Q: The target is a bacterial DUF5675 domain-containing protein: MTVHDFPRETLTLKRIRSGDDGVFGHLFRSKEQLGVTCEDPWNDNRRGKSCIPTGRYLCVPHSGTKYKGVWEVNGVPGRSAILIHAGYTIDDTQGCILVGQTFGYLSEKPAVLNSRLTLAKLKKLLPDQFILGIQDATNLKPSKE

The starting antibody Fv, numbered sequentially along each chain, is: VH: DVQLQESGPSLVKPSQTLSLTCSVTGDSIIREAWSWIRKFPGNRLEYMGFVQGFGDSYYNPSLKSRISITRDTSKNQYYLDLNSVTTEDTATYYCANGNFDYWGQGTLVTVSA VL: DIVLTQSPATLSVTPGNSVSLSCRASQSVDDQLHWYQQKSHESPRLLIKYATTLESGIPSRFSGSGSGTDFTLSINSVETEDFGMYFCQQSASINWTFGGGTKLEIK

A: All structures and outcomes here come from comparing computed predictions, not from measurement.

Q: What does light A92Y do?

A: This mutant is expected to be a much weaker binder than the start, which remains the incumbent, or best design so far. Light Ala92, in CDR-L3, only grazes target Asp44 and Arg46. With tyrosine, the complex cannot be modelled reliably, perhaps because the ring has no room.

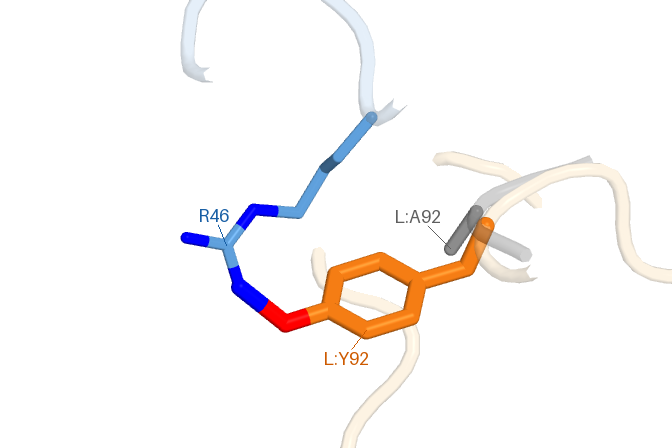
Light A92Y is shown near target Arg46, with the old side chain gray, the new one orange and the target blue. Each close-up shows one of several predicted models, with close polar atoms joined by dashes; the text goes by what most predictions agree on, which may be fewer bonds.

Q: And heavy G55L?

A: A much weaker binder is expected, so glycine stays. Heavy Gly55, in CDR-H2, brushes target Arg56, and the mutant has no dependable placement. The loop may need glycine's small size or backbone freedom.

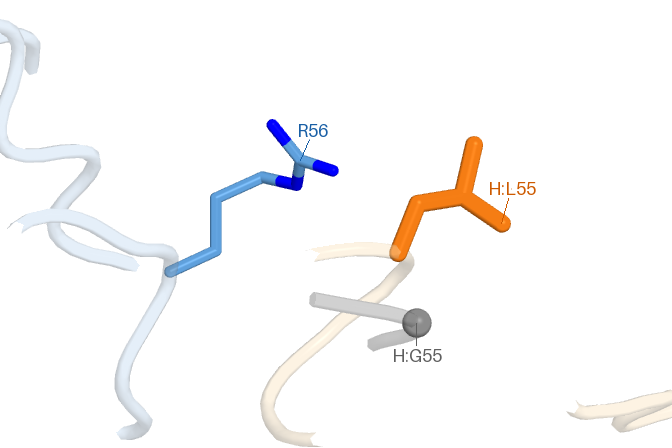
Heavy G55L is shown beside target Arg56.

Q: How does heavy F54W fare?

A: It is expected to be a much weaker binder and is dropped. Heavy Phe54, in CDR-H2, rests against target Arg56, Tyr57, Leu58 and Ile131, and its backbone hydrogen-bonds to that arginine. Tryptophan leaves the binding arrangement uncertain, suggesting that this largely hydrophobic patch cannot accommodate the larger ring system.

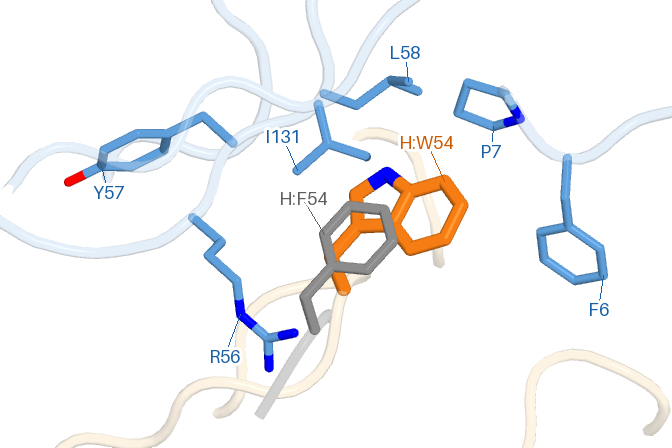
Heavy F54W appears with target Arg56, Tyr57, Leu58 and Ile131.

Q: What about heavy E32N?

A: The mutant is expected to be a stronger binder and becomes the incumbent. Either residue at this CDR-H1 position only skims target Gly75, so local contacts do not explain the gain. Elsewhere, the backbone of light Ala92 acquires a hydrogen bond to target Arg46, possibly through a small shift in seating.

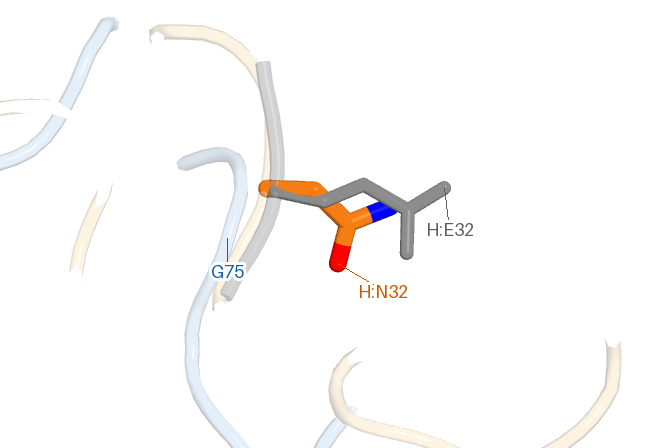
Heavy E32N is shown near target Gly75.

Q: What follows from heavy R31Y?

A: The expectation is a weaker binder than the incumbent, so arginine is retained. Heavy Arg31, in CDR-H1, lies against target Leu58 and shares a backbone-to-backbone hydrogen bond with target Gly75. Tyrosine keeps the packing but loses the bond, which may account for the decline.

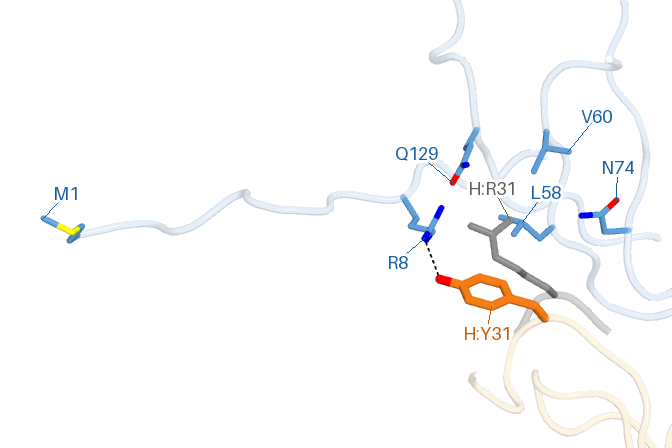
Heavy R31Y appears among target residues including Leu58, Val60 and Asn74.

Q: How about light D30N?

A: That mutant is expected to be a much weaker binder and is set aside. Light Asp30, in CDR-L1, presses against target Arg46 and forms salt bridges with it and target Lys49. Asparagine hardly reaches the arginine, and light Ile94 also loses its backbone hydrogen bonds to target Asp44. Since aspartate and asparagine are similar in size, the negative charge is probably what matters.

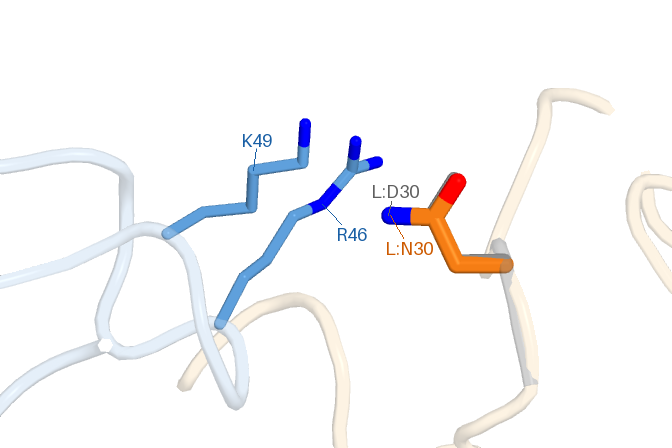
Light D30N is shown with target Arg46 and Lys49.

Q: What happens with heavy Q52L?

A: A much stronger binder is expected, and this replacement joins heavy E32N in the incumbent. Heavy Gln52, in CDR-H2, touches and hydrogen-bonds to target Tyr57. Leucine gives up the bond but nestles against target Gly55, Tyr57 and Pro77. Covering the tyrosine and proline rings with a nonpolar side chain appears to be worth more than the polar contact.

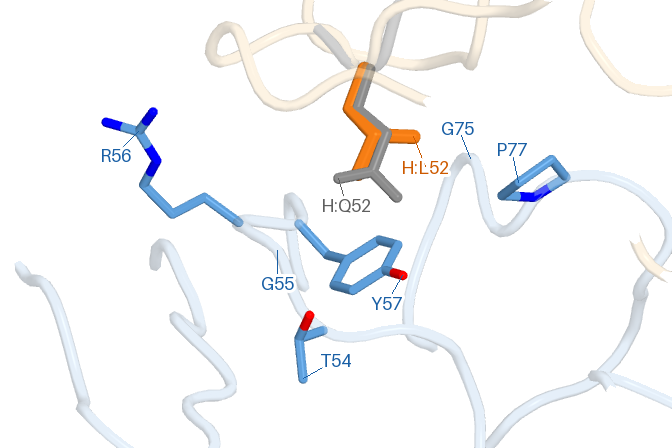
Heavy Q52L appears with target Gly55, Tyr57 and Pro77.

Q: And heavy L52N?

A: It is expected to be a weaker binder, so leucine stays. Asparagine trades leucine's packing for a hydrogen bond to the backbone of target Arg56, while heavy Asn99 loses its bond to the backbone of target Arg79. The new bond seems insufficient to repay those losses.

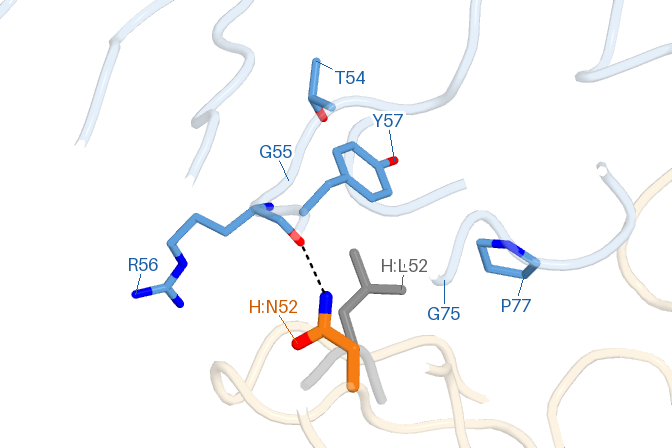
Heavy L52N is shown near target Gly55, Arg56, Tyr57 and Pro77.

Q: What does heavy L52Y give?

A: This one is expected to be a much weaker binder and is not kept. Tyrosine contacts target Tyr57 and Pro77, hydrogen-bonding to the former, but no longer covers target Gly55. Heavy Ile30 leaves target Leu58, and light Ala92 and Ile94 lose backbone bonds to target Arg46 and Asp44, respectively. The bulky ring may disturb the seating of both chains.

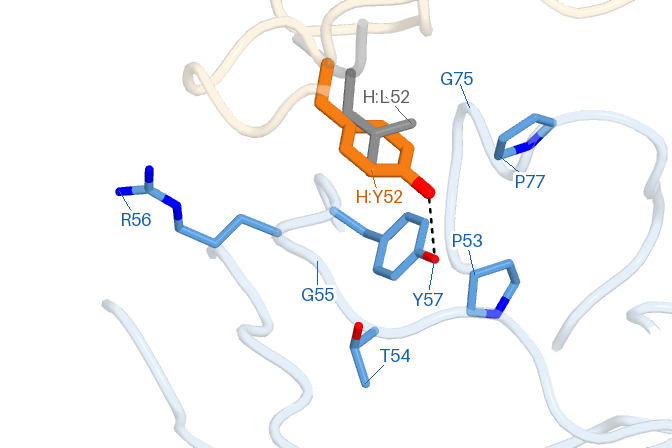
Heavy L52Y appears beside target Gly55, Tyr57 and Pro77.

Q: How does heavy F54E compare?

A: Against the incumbent, it is expected to be a much weaker binder, so phenylalanine remains. Glutamate preserves the backbone bond to target Arg56 and the packing with target Arg56 and Ile131, but sheds the ring's contacts with target Phe6, Tyr57 and Leu58. Heavy Ile30 also loses target Leu58, and light Ile94 exchanges a backbone bond to target Asp44 for packing. A charged group probably suits this oily patch poorly.

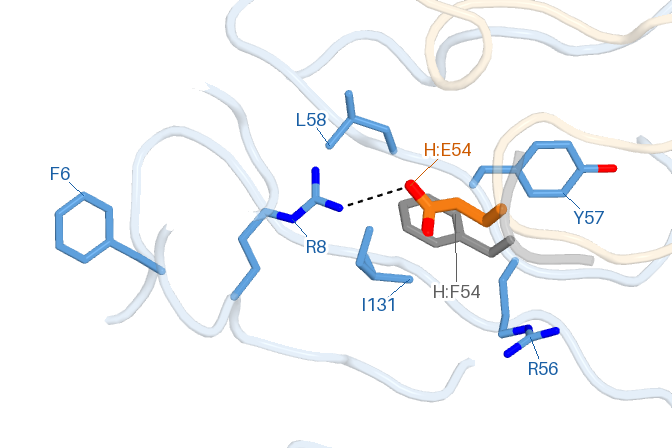
Heavy F54E is shown with target Phe6, Arg56, Tyr57, Leu58 and Ile131.

Q: What about heavy D27P?

A: It is expected to be a comparable binder, and the incumbent stands. Neither aspartate nor proline at this CDR-H1 position makes lasting contact with the target. Light Ile94 gains packing against target Trp42 and Asp44, without evident benefit.

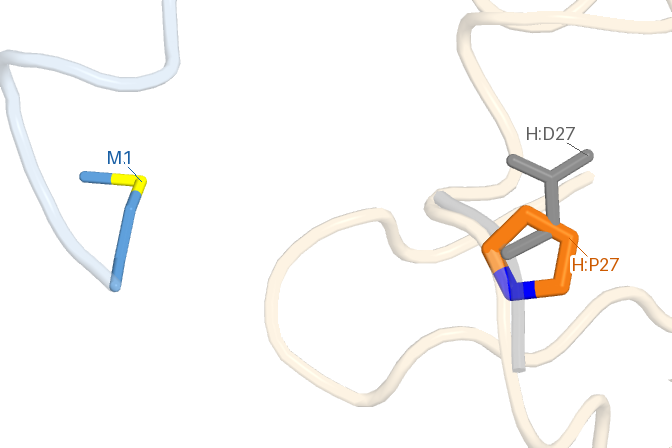
Heavy D27P appears with target Met1.

Q: And light S28R?

A: Neither a stronger nor a weaker binder is expected, so serine stays. Both residues at this CDR-L1 position hydrogen-bond to target Arg46 through their backbone, which may explain why the side chain matters little.

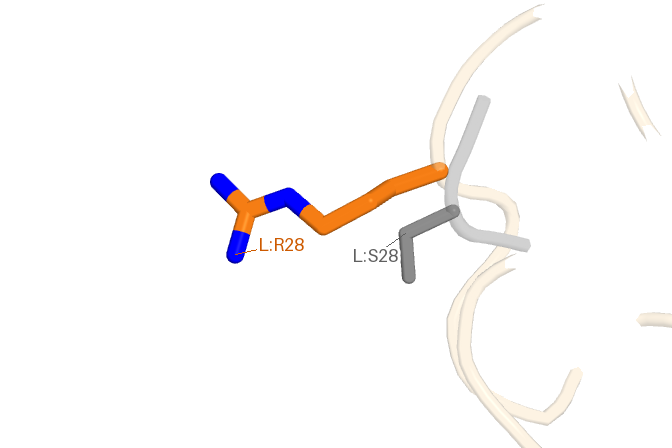
Light S28R is shown with no target residue near enough to draw.

Q: What do light Q32G and light T52S do together?

A: The mutant is expected to be a stronger binder, and both replacements enter the incumbent. Light Gln32, in CDR-L1, lies against target Arg46 and Arg47 and hydrogen-bonds to the latter's backbone; glycine keeps none of this. Light position 52, in CDR-L2, has no persistent contact before or after.

Meanwhile, heavy Gly98 gains a backbone-to-backbone bond with target Gly78, and light Ile94 gains packing with target Asn45. Removing the glutamine might let neighboring loops settle closer, but neither replacement can be credited alone.

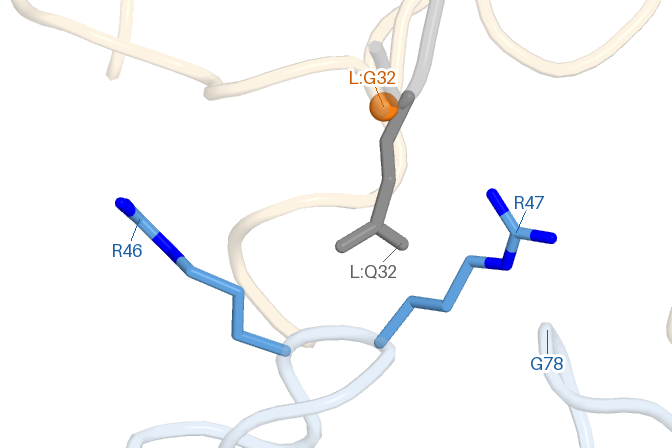
Light Q32G appears with target Arg46, Arg47 and Gly78.

Q: How about heavy F50N with light W96T?

A: A similarly strong binder is expected, and neither is adopted. At heavy position 50, in CDR-H2, asparagine keeps phenylalanine's contact with target Pro77. Light Trp96, in CDR-L3, covers target Pro77 and Gly78, whereas threonine makes no stable contact.

Heavy Gly98 and light Tyr50 lose their bonds to target Gly78, light Ile94 trades packing with target Asn45 for target Trp42, and heavy Asp56 gains packing with target Arg56. The gains may compensate, though the contacts do not clearly explain the tie.

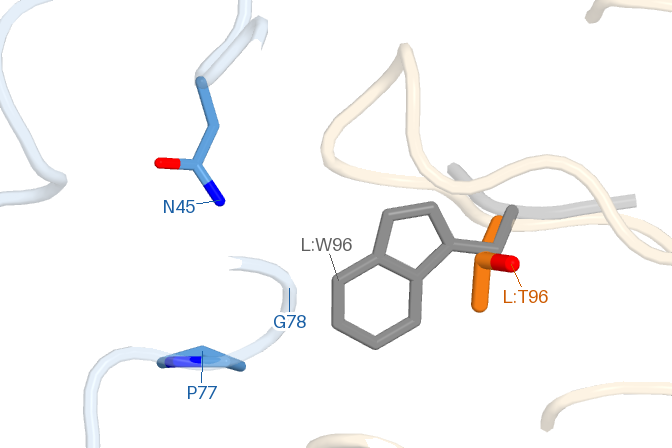
Light W96T is shown near target Asn45, Pro77 and Gly78.

Q: And heavy I30H with heavy D56Y?

A: This mutant is expected to be a much weaker binder, so both are discarded. Heavy Ile30, in CDR-H1, rests on target Phe6 and Leu58. Heavy Asp56, in CDR-H2, touches target Gly55 and holds target Arg56 by a salt bridge and a hydrogen bond to its backbone. No trustworthy complex emerges for the mutant. Disrupted hydrophobic packing, the lost charge or both could be responsible.

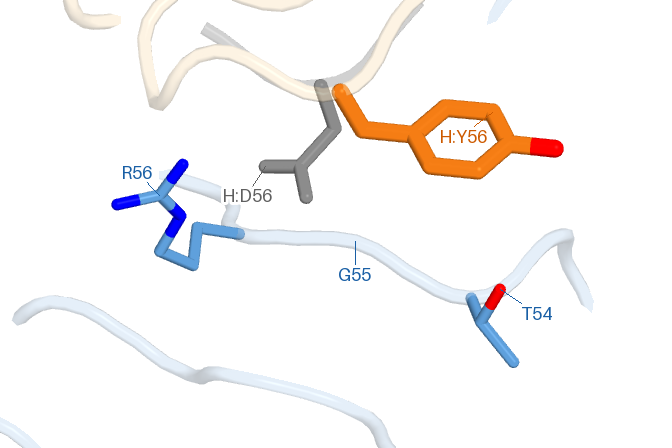
Heavy D56Y is laid onto the earlier design's pose, beside target Thr54, Gly55 and Arg56.

Q: What does light D31E do?

A: It is expected to be about as strong a binder as the incumbent, which stays. Light Asp31, in CDR-L1, forms a salt bridge with target Arg47, while the longer glutamate finds no regular partner. That bridge apparently contributes little, in contrast to those of light Asp30.

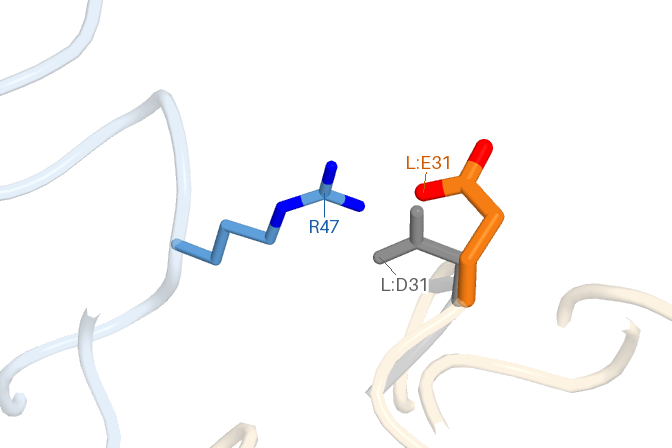
Light D31E appears with target Arg47.

Q: How does heavy L52S fare?

A: A much weaker binder is expected, and leucine is kept. Serine merely grazes target Arg56, abandoning the packing with target Gly55, Tyr57 and Pro77. Heavy Gly98 loses its bond to target Gly78, heavy Asn99 its packing there, and light Ala92 its bond to target Arg46. Serine is probably too small and polar to fill the site.

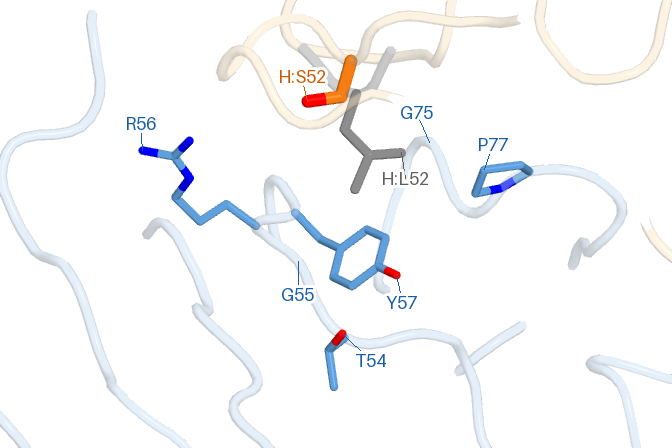
Heavy L52S is shown with target Gly55, Arg56, Tyr57 and Pro77.

Q: Which design is best overall?

A: The one carrying heavy E32N and Q52L with light Q32G and T52S, which is expected to be a much stronger binder than the start and has a confidently modelled interface: VH: DVQLQESGPSLVKPSQTLSLTCSVTGDSIIRNAWSWIRKFPGNRLEYMGFVLGFGDSYYNPSLKSRISITRDTSKNQYYLDLNSVTTEDTATYYCANGNFDYWGQGTLVTVSA VL: DIVLTQSPATLSVTPGNSVSLSCRASQSVDDGLHWYQQKSHESPRLLIKYASTLESGIPSRFSGSGSGTDFTLSINSVETEDFGMYFCQQSASINWTFGGGTKLEIK

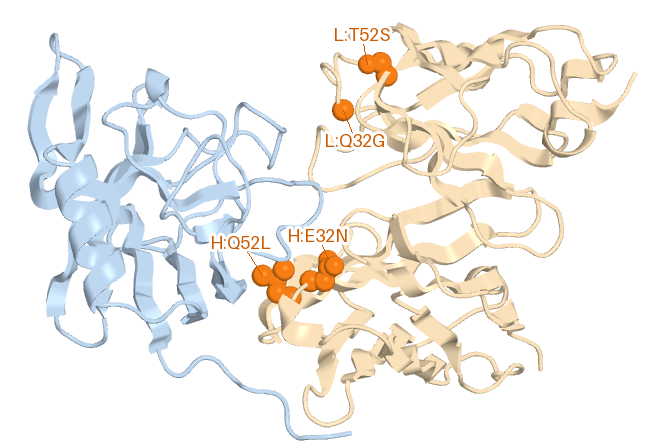
The whole final complex is shown with the target pale blue, the binder pale orange and the side chains that differ from the start as orange spheres.

Q: What does this target want from a binder?

A: The predictions favor closely sized hydrophobic side chains in CDR-H2: heavy Leu52 against target Gly55, Tyr57 and Pro77, and heavy Phe54 against target Arg56, Tyr57, Leu58 and Ile131. They also favor a negative charge at light position 30, facing target Arg46 and Lys49. Heavy Ile30 and Asp56 look worth preserving, though they are only replaced together.

Around these, the predictions prefer heavy Arg31 and Asn32, and light Gly32 and Ser52 as a pair. Backbone hydrogen bonds from CDR-L3 to target Asp44 and Arg46, and from CDR-H3 to target Gly78, tend to accompany the better designs.

They argue against bulk at light position 92 or heavy position 55, polar or aromatic residues at heavy position 52, a larger ring or an acid at heavy position 54, and neutralizing light Asp30.